The starting design was a 117-residue nanobody that lay across a helical stretch of its target, L-rhamnose mutarotase, and an adjoining loop. All the structures and outcomes described here came from computational prediction, and none was checked in the lab.

Target sequence: MRRVAWQMQVRKDRVEKYKEVHRNVWPELLAVLSKHGWHRYSIFMNKDAMVFGYFETDTDFQTALEGFASEEVTARWSEAVGDLVDIPEGTEPKDIIVELEEVFHLD

Starting nanobody: QLQLVESGGGLVQAGGSLRLSCTASGSALVMGWFRQGPGKEREFVASIDVILGAKYYVDSVKGRFTISRDNAKNTLYLQMNSLKSEDTAVYYCAADRRGRRDKADHWGKGTRVTVSS

A model of the two together, with the target as the first chain:
Amino acid sequence: MRRVAWQMQVRKDRVEKYKEVHRNVWPELLAVLSKHGWHRYSIFMNKDAMVFGYFETDTDFQTALEGFASEEVTARWSEAVGDLVDIPEGTEPKDIIVELEEVFHLD
Amino acid sequence: QLQLVESGGGLVQAGGSLRLSCTASGSALVMGWFRQGPGKEREFVASIDVILGAKYYVDSVKGRFTISRDNAKNTLYLQMNSLKSEDTAVYYCAADRRGRRDKADHWGKGTRVTVSS
């Protein structure tokens, strides 16, 4: 399996709402994440409201992300959480959720 | 293969409205609309980030055009209101797997919109 990490900035005034919506993620959304290869998936947040996701997949981040994007429930989820994300004017879509380089691994 | 099929083009009077549809056979990170008017180069119109739903518009259509996506049908829409003769063009559905807001690496065949005075 391939290890993937990504980062995204959450709005600082929306941190508690972000945590709230992730305490009880919709079963349908969980199912489509699993369907598209998001395994052993965790999201972490630092003091500046930057979130870091980690998951393992048989493909790669691009493929897993496109699979997730293809599902009907994803757009309903985007309506629920999109306003929580800090997207400065002029930010390209590719720069909102940014894949990180793996620099160390221990089995 | 990502395939994009547009529909909904036609003839409409200035000040009127029209809704374009685009059915996709797969997905990308950004989906959108471009247009090419007579004797002009293809230009960006609108796009939507599929993951977070952020929407982008060229200035000339802001407040008149609305991009949206129907999740159940994998269908992209462009609602065009207050149409002007300058909006006459072939409208192309487009997708970008690289996540760029006003670029595309996949194109539909286009649907013609004519706005009469």

Residues are numbered sequentially along each chain, not by an antibody scheme. The nanobody's Ser27, Leu29, Val50, Ile51 and Arg97 met the target's helical surface between Gln62 and Ser78. Its Val30, Tyr56 and Arg101 gathered around target Pro93, next to the acidic Glu92.

The first mutant carried G99Y, at a glycine whose backbone hydrogen-bonded to the backbone of target Lys94. Predicted affinity decreased sharply. The mutant could not be placed on the target with confidence, perhaps because a rigid aromatic ring did not fit where the two chains came so close. The starting design remained the incumbent, the best design so far.

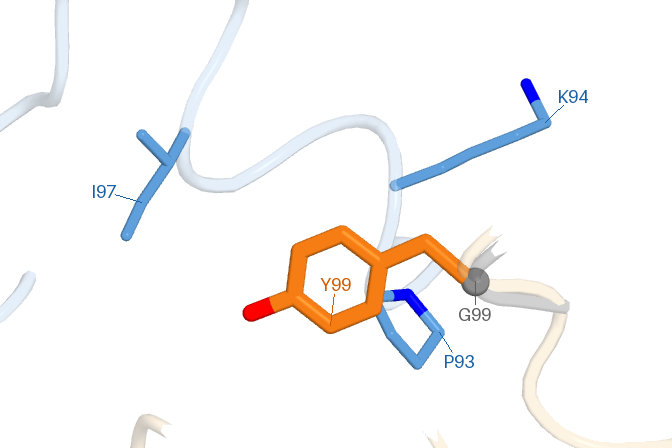
G99Y laid onto the earlier design's pose near target Pro93, Lys94 and Ile97, with the old side chain in gray, the new one in orange and target residues in blue. These views use one predicted model apiece and draw its polar contacts as dashes; the text follows the consensus of the predictions, so the two can differ.

R100N replaced an arginine that only grazed target Glu92, Pro93 and Lys94. Predicted affinity was essentially unchanged, and the edit was not kept. Asparagine brushed the same residues just as lightly, suggesting that arginine's length and charge had contributed little.

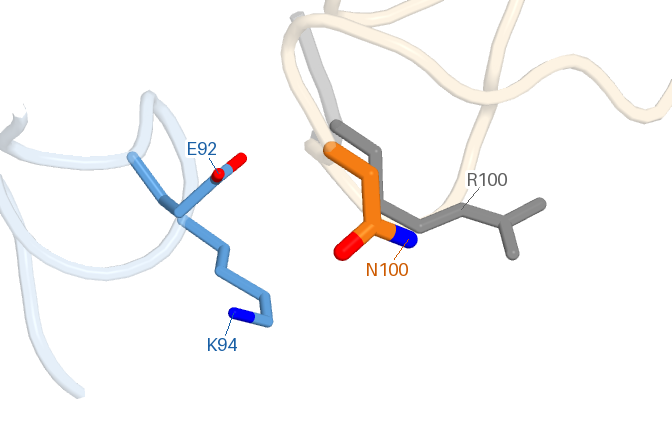
R100N beside target Glu92 and Lys94.

Next door, R101K changed an arginine that rested against target Glu92 and Pro93, forming both a salt bridge and a backbone hydrogen bond with Glu92. This mutant was expected to be a stronger binder and became the incumbent. Lysine kept the packing and the hydrogen bond but lost the salt bridge, so the contacts did not explain the gain. Its slimmer cationic tip may have been easier to accommodate.

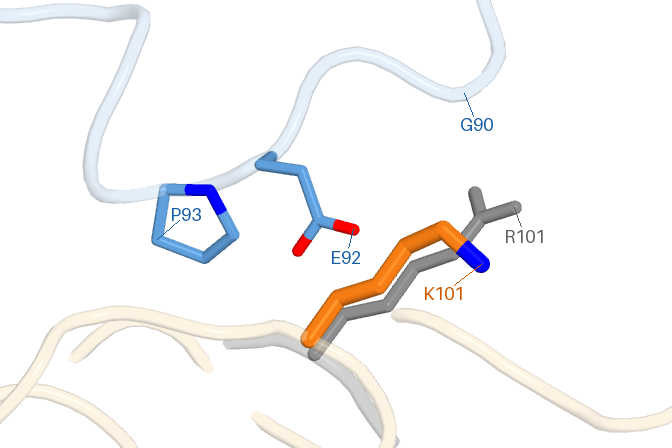
R101K with target Gly90, Glu92 and Pro93.

The nanobody's Arg97 lay against target Glu66 and formed a salt bridge with it, while its backbone hydrogen-bonded to target Gln62. With R97Y, predicted affinity decreased steeply, and the incumbent stayed. No reliable binding pose emerged. Tyrosine cannot supply a positive charge, and the pairing with Glu66 had probably helped anchor the nanobody on the helix.

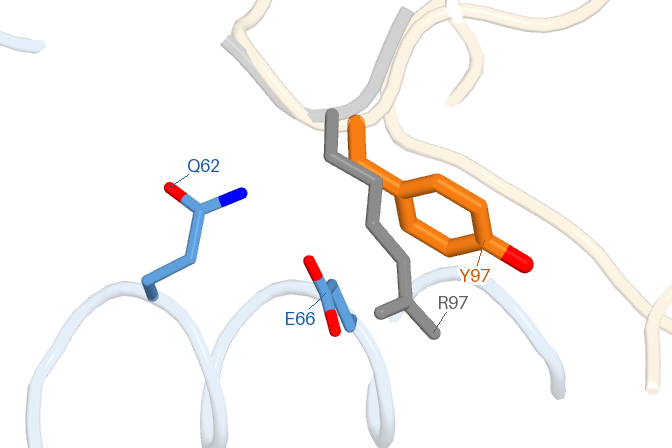
R97Y near target Gln62 and Glu66.

D49T put threonine in place of an aspartate that touched target Pro93. The result was expected to be a much weaker binder and was dropped. The nanobody settled into a different pose, with Thr49 only skimming target Ser78. Threonine branches close to the backbone and may have lacked the reach or shape to support the proline.

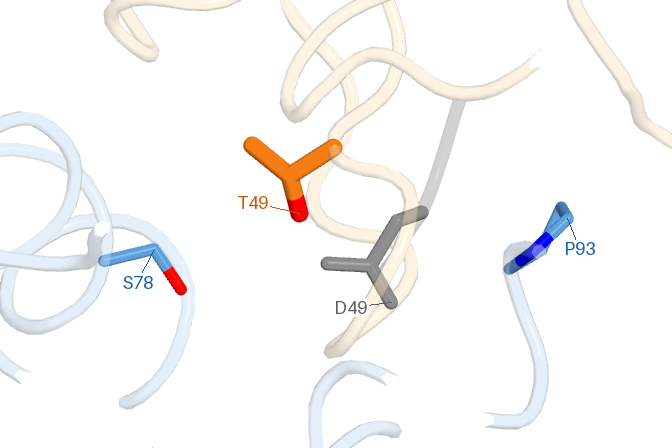
D49T with target Ser78 and Pro93.

K101N edited the recently installed lysine, which contacted target Glu92 and Pro93. Predicted affinity decreased, so lysine stayed. Asparagine preserved the backbone hydrogen bond to Glu92 and the contact with Pro93, but no longer packed against Glu92. The nanobody's Tyr56 also lost a hydrogen bond to the backbone of target Thr91. A short, neutral side chain seemed a poorer partner for this acidic spot.

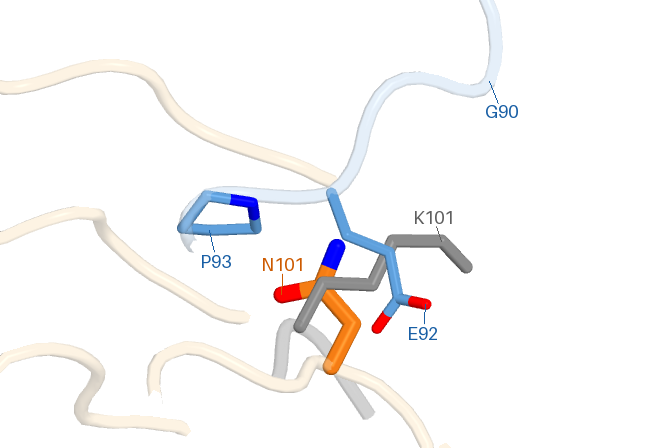
K101N beside target Gly90, Glu92 and Pro93.

Another mutant, D49F, revisited the aspartate lying against target Pro93. Predicted affinity increased, and the edit joined R101K in the incumbent. Phenylalanine reached target Ile96 and Ile97 as well as Pro93. Some contacts disappeared: the backbone hydrogen bond from Ile51 to target Ser78, and the packing of Leu52 against target Ile96 and of Lys101 against Pro93. Covering a hydrophobic patch with a ring instead of a carboxylate, which is costly to strip of water, likely outweighed those losses.

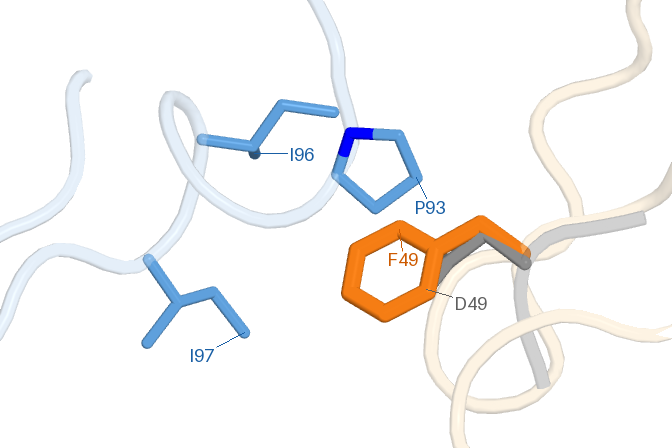
D49F with target Pro93, Ile96 and Ile97.

A54T enlarged an alanine that was just within reach of target Ile87. The mutant was expected to be a stronger binder and took over as the incumbent. Threonine now sat against Ile87, although the nanobody's Leu52 gave up a contact with target Ile97. The added bulk probably closed a small gap at the target's loop.

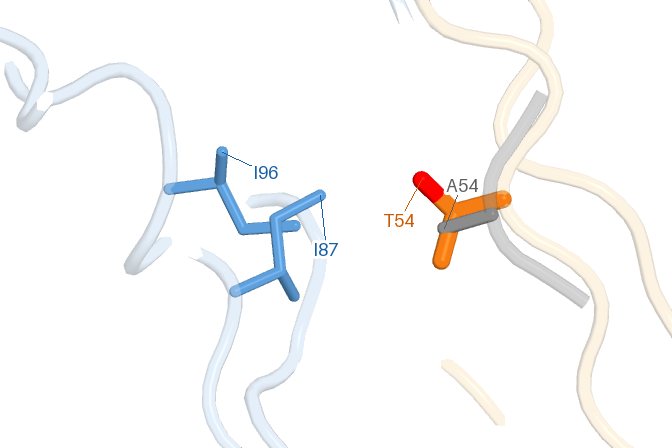
A54T near target Ile87 and Ile96.

F49S exchanged the phenylalanine spanning target Pro93, Ile96 and Ile97 for serine. A large decrease in predicted affinity followed, and phenylalanine was retained. Serine found no consistent partner on the target, and the pose changed. As with threonine, a small hydroxyl-bearing side chain appeared unable to hold the nanobody over this patch.

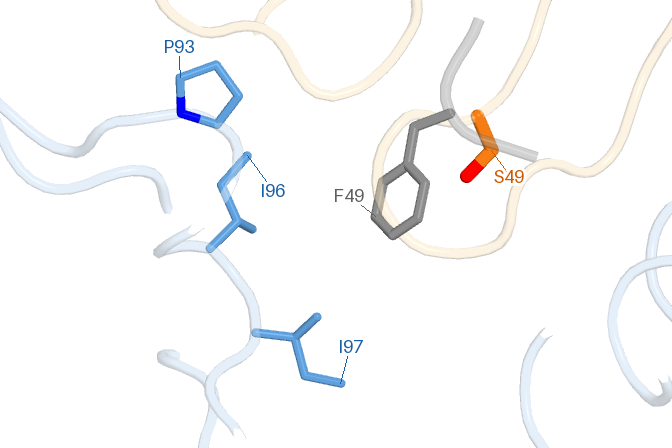
F49S with target Pro93, Ile96 and Ile97.

In the incumbent, Lys101 now lay against target Gly90 and Glu92, still with its backbone hydrogen bond to Glu92. K101Q produced a mutant expected to be a weaker binder, which was set aside. Glutamine held on to Glu92 in both ways but lost Gly90, while the nanobody's Ala72 picked up a contact with target Glu72. Since glutamine was long enough to pack against Glu92, the missing positive charge was a plausible cause, along with the lost Gly90 contact.

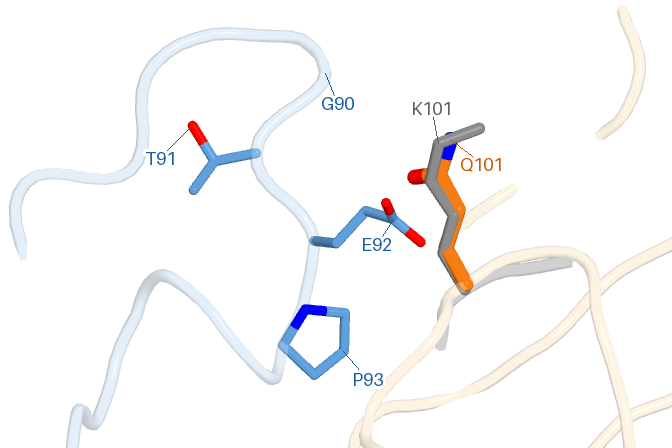
K101Q alongside target Gly90, Thr91, Glu92 and Pro93.

G99L returned to the glycine that was paired, backbone to backbone, with target Lys94. Predicted affinity held roughly steady, and glycine remained. Leucine kept that hydrogen bond and added packing against target Pro93 and Lys94. The nanobody's Ile51 also regained its backbone hydrogen bond to target Ser78, and Leu52 its contact with target Ile97. The extra contacts brought no evident benefit, but the result suggested that tyrosine's trouble had been its particular size or shape rather than a strict need for glycine.

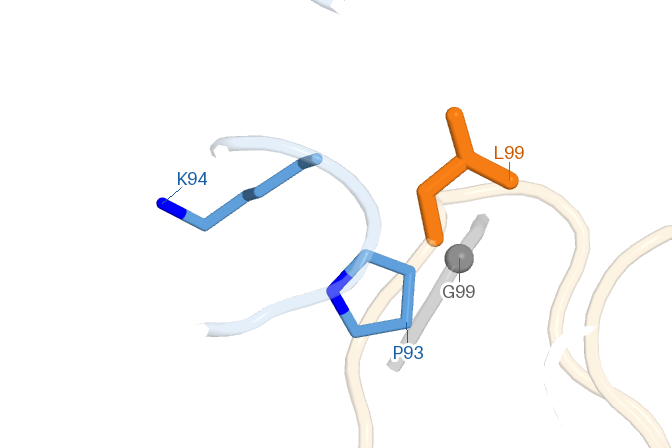
G99L next to target Pro93 and Lys94.

Y56N replaced a tyrosine that leaned on target Thr91 and Pro93 and hydrogen-bonded to the Thr91 backbone. This mutant was expected to be a far weaker binder than the incumbent and went no further. Asparagine made no lasting contact with the target. Although it can form hydrogen bonds, it was presumably too short to reach Thr91, and it had no ring to set against the proline.

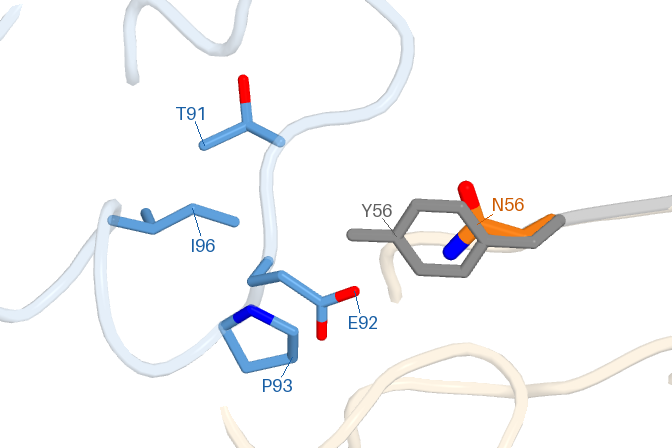
Y56N with target Thr91, Glu92, Pro93 and Ile96.

Over on the helix, the nanobody's Leu29 nestled against target Leu65 and Glu66. L29V decreased predicted affinity greatly and was discarded. The nanobody adopted another pose, in which Val29 touched target Gly82 instead. Valine is also hydrophobic, but it is shorter and branches earlier, so leucine's reach and shape were probably needed to seat this loop.

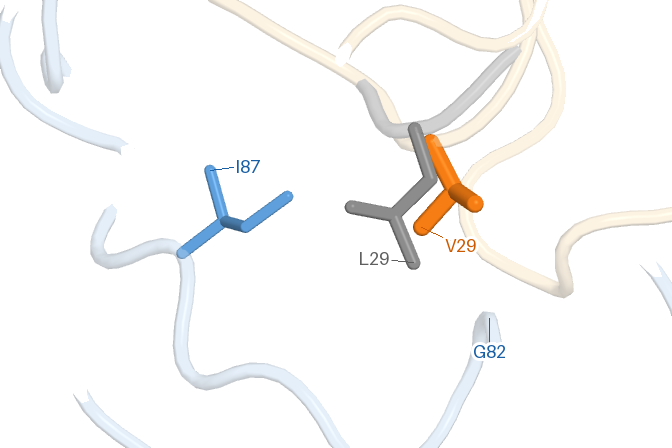
L29V near target Gly82 and Ile87, with the old binder laid onto the new pose.

R100Y altered an arginine that by this point rested on target Lys94. There was no appreciable change in predicted affinity, and the incumbent stood. Tyrosine made the same contact. Elsewhere, the nanobody's Ile51 met target Leu65, its Ala72 met target Glu72, and its Asn71 hydrogen-bonded to the backbone of target Ala69. Together with the asparagine result, this pointed to a position that cared little about its side chain.

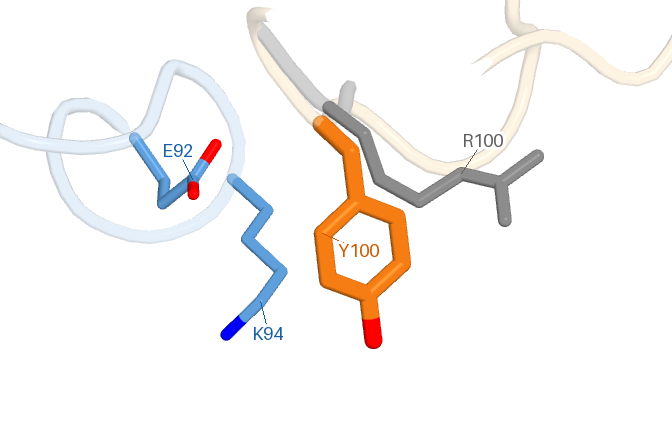
R100Y beside target Glu92 and Lys94.

F49W placed a larger ring where phenylalanine covered target Pro93, Ile96 and Ile97. The mutant was expected to bind about as well as the incumbent and was not adopted. Tryptophan covered the same residues, while the nanobody's Ile51 gained a contact with target Leu65 and its Tyr56 gained one with target Gly90. However, Val30 and Tyr56 came away from target Pro93, and Gly99 lost its hydrogen bond to target Lys94. The patch seemed to accept either ring, with any benefit of extra bulk perhaps offset by displaced neighbors.

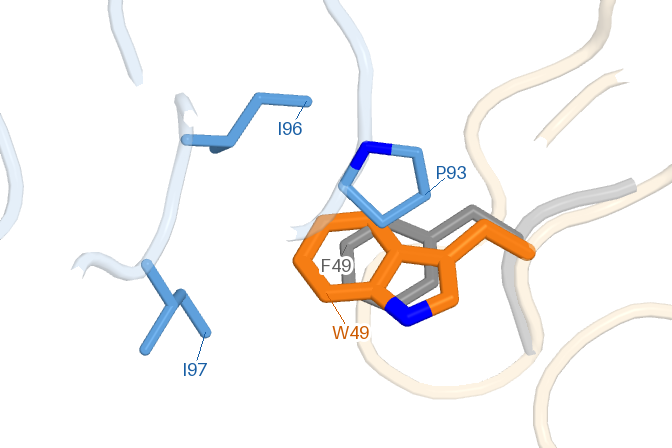
F49W with target Pro93, Ile96 and Ile97.

K101N was then tried with Phe49 and Thr54 in place, on a lysine touching target Gly90 and Glu92. Predicted affinity decreased again, and lysine was kept. Asparagine retained only the backbone hydrogen bond to Glu92. New contacts from the nanobody's Ile51 to target Leu65, and from its Asn71 to the backbone of target Ala69, did not compensate. The loss of length and charge was again the likely reason.

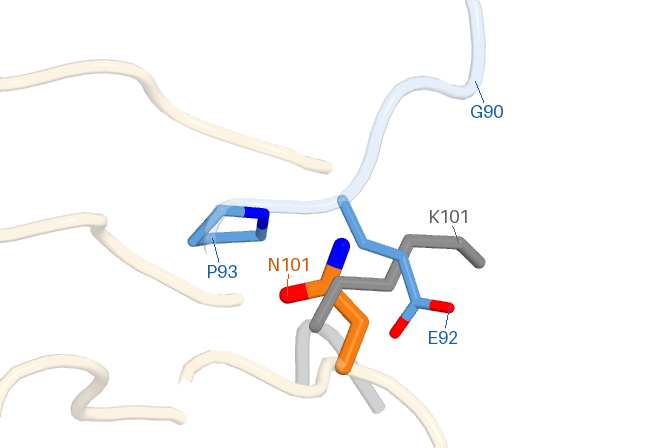
K101N near target Gly90, Glu92 and Pro93.

The best design overall carried R101K, D49F and A54T. It was expected to be a much stronger binder than the starting design, and its interface was predicted with confidence.

Final nanobody: QLQLVESGGGLVQAGGSLRLSCTASGSALVMGWFRQGPGKEREFVASIFVILGTKYYVDSVKGRFTISRDNAKNTLYLQMNSLKSEDTAVYYCAADRRGRKDKADHWGKGTRVTVSS

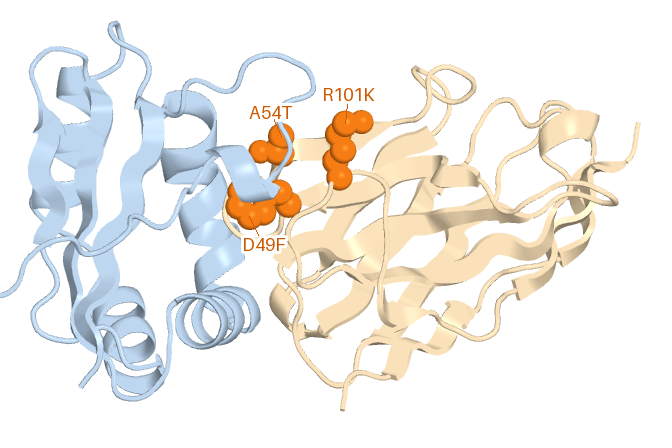
The whole final complex, with the target in pale blue, the nanobody in pale orange and the side chains changed by D49F, A54T and R101K as orange spheres.

The predictions favored a binder that covered the target's hydrophobic Pro93, Ile96 and Ile97 with an aromatic ring at position 49, either phenylalanine or tryptophan. Along the neighboring loop, they favored Tyr56 reaching target Thr91 and Pro93, threonine over alanine at 54 against target Ile87, and lysine at 101 beside target Glu92, where it outperformed arginine and the neutral amides. On the helix, they favored keeping Leu29 against target Leu65 and Glu66, and Arg97 paired with that glutamate.

The nanobody's position 100 was permissive, and position 99 accepted leucine as well as glycine, though neither offered a gain. The choices to avoid were serine or threonine at 49, shortening Leu29 to valine or Tyr56 to asparagine, and tyrosine at 97 or 99, each of which sharply decreased predicted affinity.